The target is a DUF6894 family protein from Bradyrhizobium.

Target sequence: MLLCTYSISDLTEFESDLAPIILDRDEAQEFASVLAQEILAEMPELICKGMCIVVYDEDGNAIAHAPLGAWQ

Starting nanobody, numbered sequentially rather than by an antibody scheme: QVQLVESGGGSVQPGESLRLSCQASGRDFFIAMMAWYRQAPGKQRELVARIFRAGIINYGDSAWGRFTISRDNTRNTVYLQMTSLNVEDTAVYYCNGLAVSRGEHPSLGVYWGRGTQVTVSS

The two are predicted to dock like this:
Amino acid sequence: MLLCTYSISDLTEFESDLAPIILDRDEAQEFASVLAQEILAEMPELICKGMCIVVYDEDGNAIAHAPLGAWQ
Amino acid sequence: QVQLVESGGGSVQPGESLRLSCQASGRDFFIAMMAWYRQAPGKQRELVARIFRAGIINYGDSAWGRFTISRDNTRNTVYLQMTSLNVEDTAVYYCNGLAVSRGEHPSLGVYWGRGTQVTVSS
């Protein structure tokens, strides 16, 4: 279990505030993918905005990301 | 904003069961994920279980095989059914929720309840 953080970001100009979460490292990608899918299902207008869920480890390294879009 | 209210805590004897509830309320949000965490005195807060709106579940090590998380999306309520309780389960149990705001740029809001005490003692 790692103390991670995550955000929604377009990887250029926008990044939301970071949210904390406890994850196993090998769960991080599934977490990102599921969350991205749920947000897109509720807010389908985001499909073309280049948004991703990004998960960071305790040192701030990106360890997973998932796009709000078809090529997840 | 979003408020989370826990209920169902209390004192029980080893081997007994409890069901915790947490209801989210507020406006202009959807709750993508709800979770239960717990913290015993002198220990770090740990994940018990989390559940996504679509029903995908992750259990923490302490809940394995004994606890069940579920949610009612129409009531924005999460439940934790706890069975075969033992003294190591004594802790404050916290409801946690991830709210996503609607709008041009979505924002993530993490909310916590104030906790409900569960005490298991003989």

Every structure and binding outcome here comes from computation, not experiment.

## Trial 1: positions 102 and 109

The binder's CDR3 takes Arg102 to Tyr and Gly109 to Asp. Arg102 forms a salt bridge with the target's Glu42, while Gly109 makes no lasting contact. Where does this variant land relative to the starting design?

Prediction: Above it, so it becomes the working design. Tyr102 lies against the target's Met43, Glu45 and Leu46, and Asp109 stays free. The ring may repay the lost salt bridge by covering nonpolar surface, though neither mutation is tested alone.

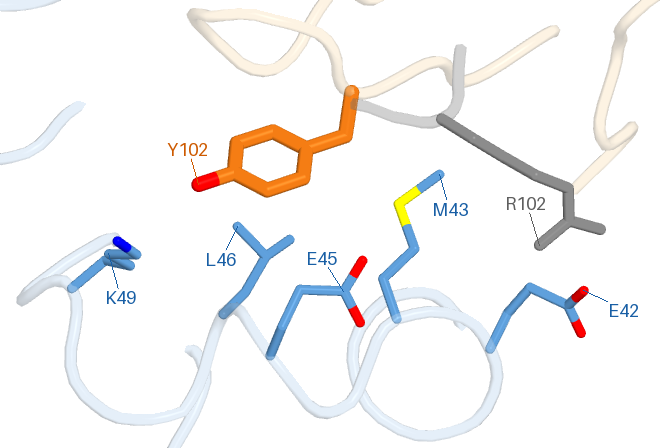
Arg102 to Tyr near the target's Glu42, Met43 and Leu46, with the old side chain gray, the new one orange and target residues blue. In every panel, a dashed line is a polar contact in that particular model; the text follows the consensus of the predictions, so the two can differ.

## Trial 2: positions 53 and 108

The mutations are Arg53 to Lys in CDR2 and Leu108 to Val in CDR3. Arg53 bonds to the target's Glu38 and Glu42, and Leu108 rests on its Tyr6, Ser7 and Ile8. Would one anticipate weaker binding?

Prediction: Yes, much weaker binding is anticipated. The variant finds no reliable placement, so contacts cannot show which mutation matters.

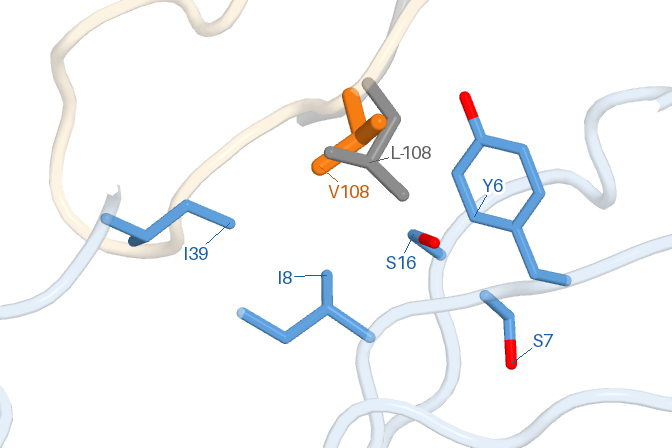
Leu108 to Val beside the target's Tyr6, Ser7 and Ile8.

## Trial 3: position 98

Leu98 to Val shortens a CDR3 side chain that touches the target's Tyr6 and Leu35. Would I regret ordering it?

Prediction: Probably; modelled binding gets worse. Val98 only grazes Tyr6, apparently falling short of the surface in this setting.

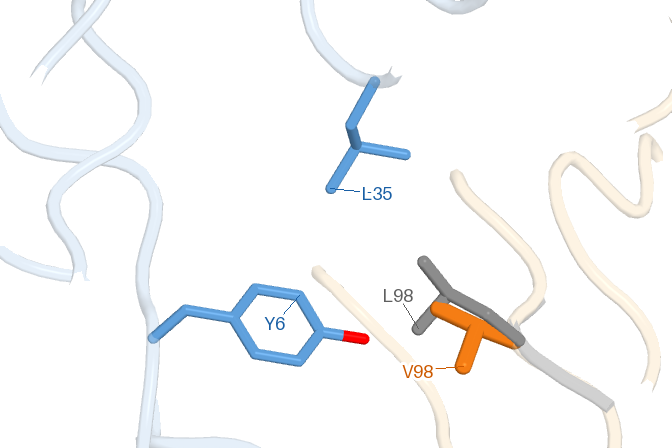
Leu98 to Val beside the target's Tyr6 and Leu35.

## Trial 4: position 108

Leu108 to Val now comes alone, where leucine covers the target's strand from Tyr6 to Ile8. Where does it land relative to the working design?

Prediction: Far below it, with no dependable binding arrangement. This mutation is enough to reproduce trial 2's loss, suggesting that CDR3 relies on Leu108 as an anchor at this stage.

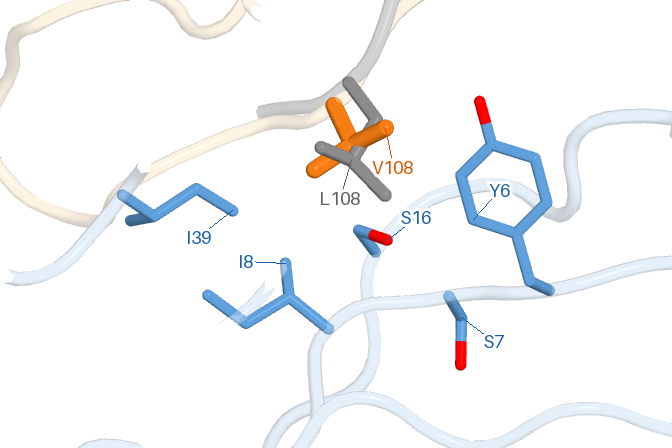
Leu108 to Val with the target's Tyr6, Ile8 and Ile39.

## Trial 5: position 108 again

Leu108 to Ile keeps the size of the side chain on that target strand but moves its branch point. Would one anticipate weaker binding?

Prediction: Yes, weaker binding is expected. Ile108 keeps the target's Tyr6 and Ile8 but loses Ser7, so shape seems to matter as well as greasiness.

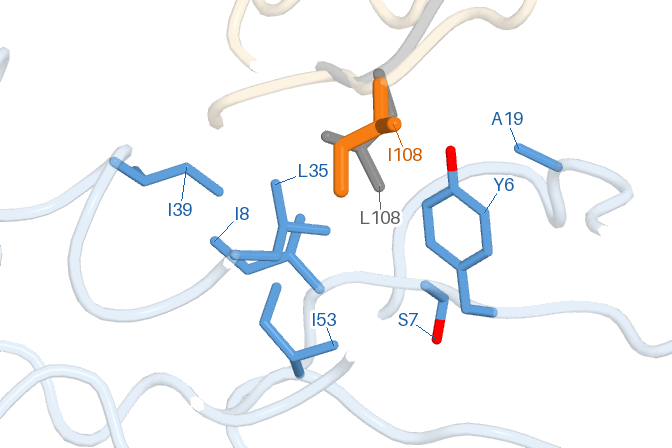
Leu108 to Ile among the target's Tyr6, Ser7 and Ile8.

## Trial 6: position 50

Arg50 to Lys alters a CDR2 residue that leans on the target's Ile21 and hydrogen-bonds to the backbone of Ile22. Is this an order I'd regret?

Prediction: Probably; computed binding declines. Lys50 keeps Ile21 but drops the hydrogen bond, which may need arginine's longer, broader tip.

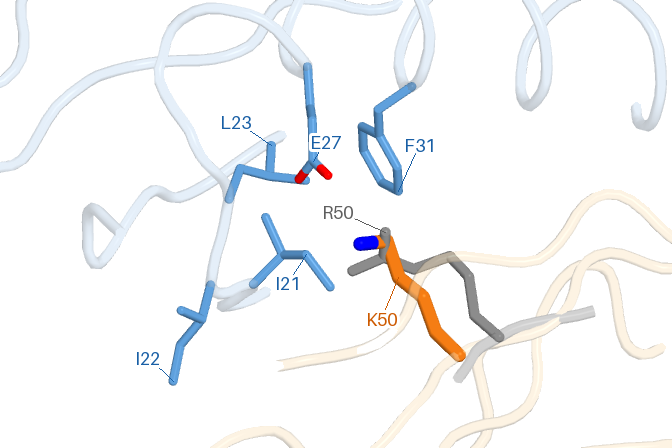
Arg50 to Lys near the target's Ile21, Ile22 and Glu27.

## Trial 7: positions 54, 98 and 110

This trial combines Ala54 to Gly in CDR2 with Leu98 to Val and Val110 to Ser in CDR3. On the target, Ala54's backbone bonds to Glu38, Leu98 touches Tyr6 and Leu35, and Val110 touches Ala19. Where does the variant land?

Prediction: Above the working design, which it replaces. Gly54 keeps its bond, Val98 reaches the target's Tyr6, Phe31 and Leu35, and Ser110 hydrogen-bonds to Tyr6 and the backbone of Pro20. Since Val98 alone fared worse, its smaller companions may let the binder settle differently.

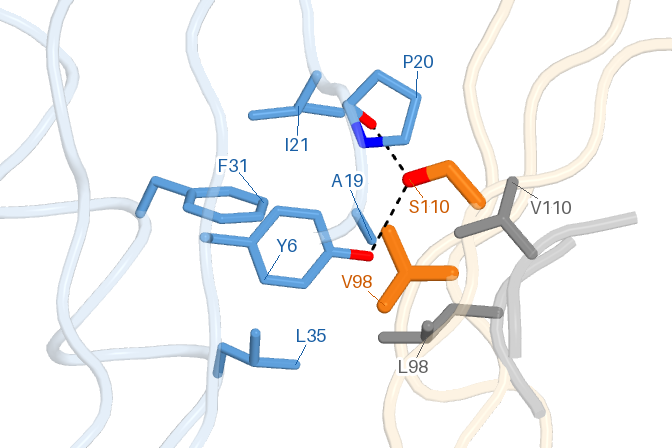
Leu98 to Val and Val110 to Ser around the target's Tyr6, Pro20 and Phe31.

## Trial 8: positions 53, 58 and 102

The mutations are Arg53 to Lys, Asn58 to Ser and Tyr102 to Arg. Arg53 pairs with the target's Glu42, Asn58 in CDR2 bonds to Glu30, and Tyr102 now bonds to Glu42 and touches Met43. Would one anticipate weaker binding?

Prediction: No, comparable binding is anticipated, and the working design stays. Lys53 and Arg102 both form salt bridges with Glu42, perhaps offsetting the lost ring and Ser58's faint contact with Glu30.

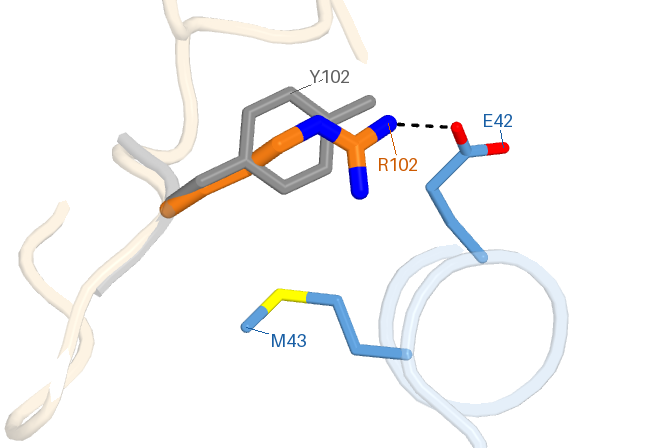
Tyr102 to Arg beside the target's Glu42 and Met43.

## Trial 9: positions 52, 103 and 109

Phe52 to Met in CDR2 joins Gly103 to Lys and Asp109 to Phe in CDR3. Phe52 sits on the target's Phe31, Val34, Leu35 and Glu38; the others hardly meet the target. Would I regret ordering this?

Prediction: Very likely; modelled binding gets much worse. Met52 loses Phe31, while Lys103 and Phe109 find no stable partner. The missing ring is a plausible cause, but it is not isolated.

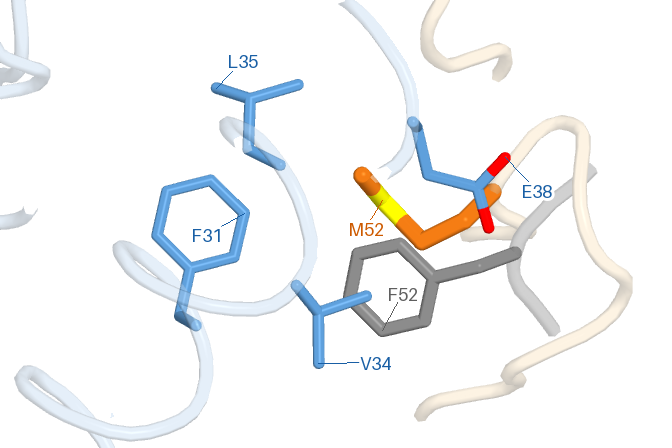
Phe52 to Met against the target's Phe31, Val34, Leu35 and Glu38.

## Trial 10: positions 53 and 98

Arg53 to Lys comes with Val98 to Leu. Arg53 pairs with the target's Glu42, and Val98 contacts Tyr6, Phe31 and Leu35. Where does this land relative to the working design?

Prediction: Below it. Lys53 keeps the salt bridge, but Leu98 misses Phe31 and the binder's Ser110 loses its hydrogen bonds. Leucine may crowd the arrangement that serine needs.

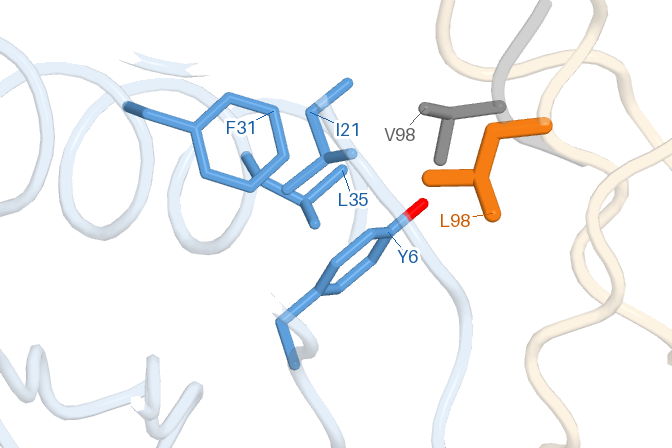
Val98 to Leu among the target's Tyr6, Phe31 and Leu35.

## Trial 11: positions 56, 106 and 110

The mutations are Ile56 to Val in CDR2, and Pro106 to Ile and Ser110 to Met in CDR3. On the target, Ile56 touches Val34, Pro106 touches Ile8 and Leu46, and Ser110 bonds to Tyr6 and Pro20. Would one anticipate weaker binding?

Prediction: Yes, far weaker binding is expected. Val56 keeps Val34, and Ile106 meets the target's Ile8, Phe14 and Met51. Met110 touches Pro20 but cannot replace serine's hydrogen bonds, a likely contributor to the loss.

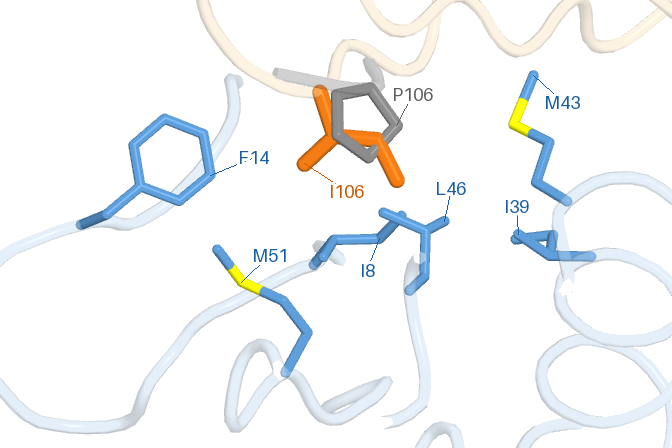
Pro106 to Ile near the target's Ile8, Phe14, Leu46 and Met51.

## Trial 12: positions 32 and 108

Ala32 to Tyr in CDR1 accompanies Leu108 to Tyr. Ala32 brushes the target's Leu35 and Glu38, and Leu108 covers Tyr6 to Ile8. Would I regret this order?

Prediction: Very likely; computed binding falls sharply, with no trustworthy placement. Either new ring could be too bulky for its site.

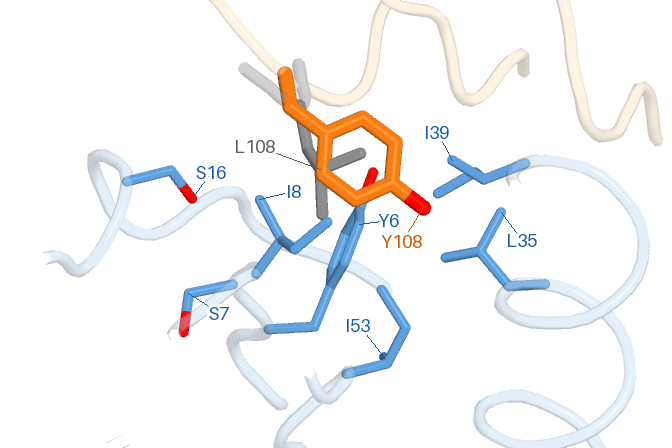
Leu108 to Tyr, laid onto the earlier design's pose, near the target's Tyr6, Ser7 and Ile8.

## Trial 13: positions 30, 52 and 108

This trial makes Phe30 to Leu in CDR1, Phe52 to Ile and Leu108 to Phe. Phe30 contacts the target's Ile39, Glu42 and Met43, Phe52 its helix around Val34, and Leu108 its strand around Ser7. Where does the variant land?

Prediction: Far below the working design. No convincing complex emerges, and with several nonpolar anchors reshaped together, the cause cannot be assigned.

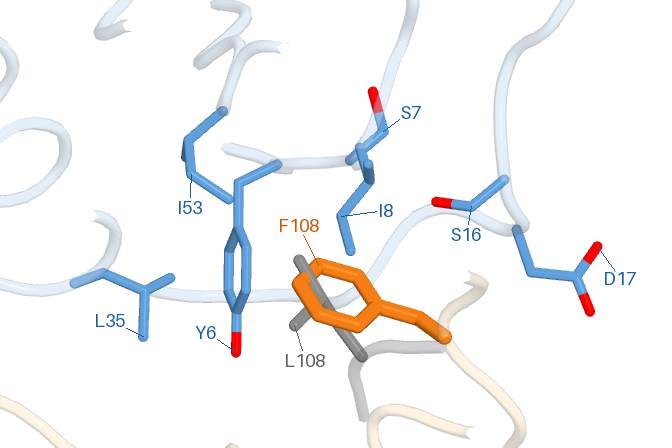
Leu108 to Phe near the target's Tyr6, Ser7 and Ile8.

## Trial 14: position 52

Phe52 to Trp enlarges the ring lying on the target's Phe31, Val34, Leu35 and Glu38. Would one anticipate weaker binding?

Prediction: No, one would anticipate better binding, and this becomes the working design. Trp52 keeps the same partners, and its broader ring probably covers that helix face more fully.

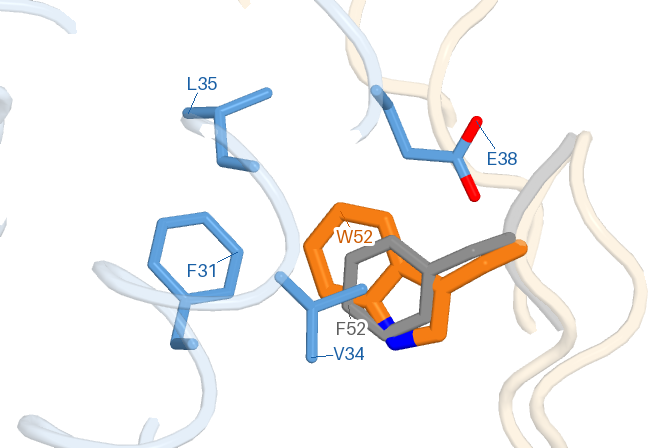
Phe52 to Trp against the target's Phe31, Val34, Leu35 and Glu38.

## Trial 15: positions 56 and 108

Ile56 to Thr is paired with Leu108 to Val. Ile56 rests on the target's Val34, and Leu108 on Tyr6, Ser7 and Ile8. Would I regret ordering it?

Prediction: Not really; modelled binding is about unchanged, and the working design stays. Thr56 only skims the target's Glu30 and Val34, but Val108 keeps leucine's partners, and the binder's Asp109 gains a backbone bond to Tyr6. Changes made since trial 4 may hold the loop well enough to tolerate valine.

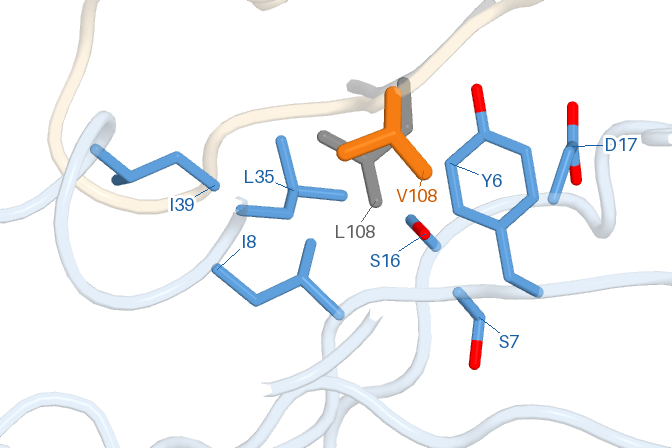
Leu108 to Val along the target's Tyr6, Ser7 and Ile8.

## Trial 16: positions 53, 54 and 98

The mutations are Arg53 to Asp, Gly54 to Val and Val98 to Leu. On the target, Arg53 pairs with Glu42, Gly54's backbone bonds to Glu38, and Val98 touches Tyr6 and Phe31. Where does this land?

Prediction: Far below the working design, without a credible docked position. Asp53 may be repelled by the glutamates, and the larger residues may add crowding.

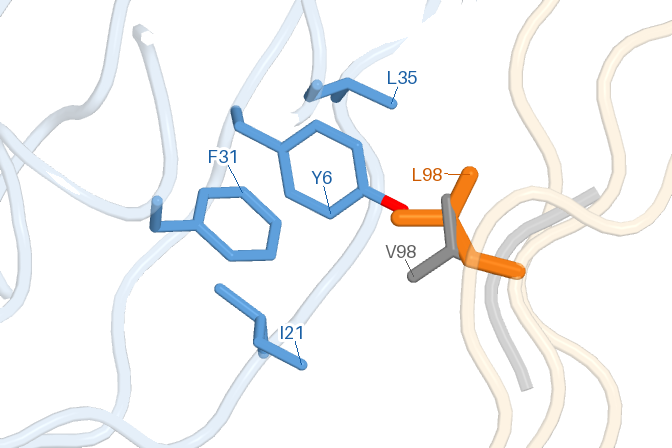
Val98 to Leu near the target's Tyr6 and Phe31.

## Trial 17: position 106

Pro106 to Ile comes alone, where proline now touches the target's Phe14 and Met43. Would one anticipate weaker binding?

Prediction: No, comparable binding is anticipated, so the working design stays. Ile106 adds the target's Ile8, while the binder's Tyr102 loses packing against Glu42, perhaps an even trade.

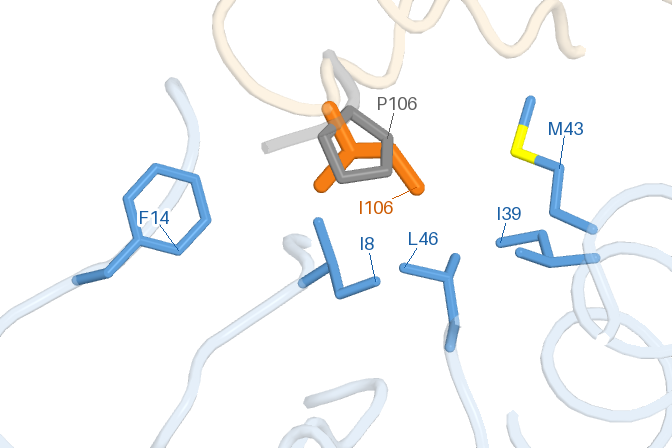
Pro106 to Ile among the target's Ile8, Phe14 and Met43.

## What the target wants

The best design comes from trial 14 and is predicted to bind far better than the start. It carries Phe52 to Trp, Ala54 to Gly, Leu98 to Val, Arg102 to Tyr, Gly109 to Asp and Val110 to Ser.

Final sequence: QVQLVESGGGSVQPGESLRLSCQASGRDFFIAMMAWYRQAPGKQRELVARIWRGGIINYGDSAWGRFTISRDNTRNTVYLQMTSLNVEDTAVYYCNGVAVSYGEHPSLDSYWGRGTQVTVSS

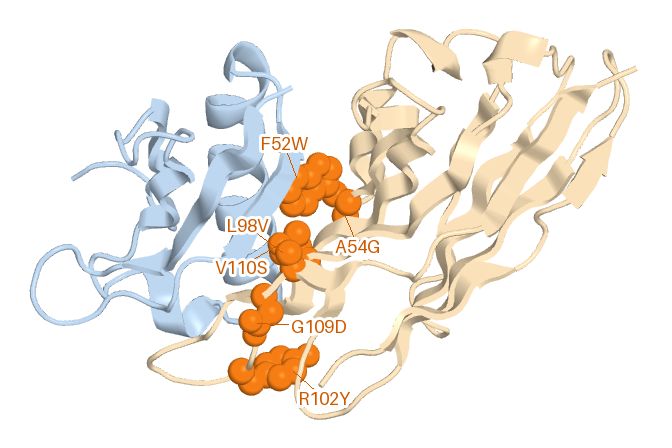
The final complex, with the target pale blue, the binder pale orange and mutated side chains as orange spheres.

On the target's helix, the predictions favor a large aromatic at binder position 52, over Phe31 to Glu38, with Phe30 beside Ile39. Along the acidic residues, they favor a small residue at 54, a positive charge at 53 and tyrosine or arginine at 102.

On the target's strands, they favor arginine at binder position 50, leucine at 108, and valine at 98 together with a hydrogen-bonding serine at 110. Position 106 accepts proline or isoleucine.

They weigh against lysine at 50, and against combinations that remove the ring at 52, put a ring at 108, make 53 acidic or put methionine at 110. Shortening 98 or 108 is predicted to work only with suitable changes elsewhere.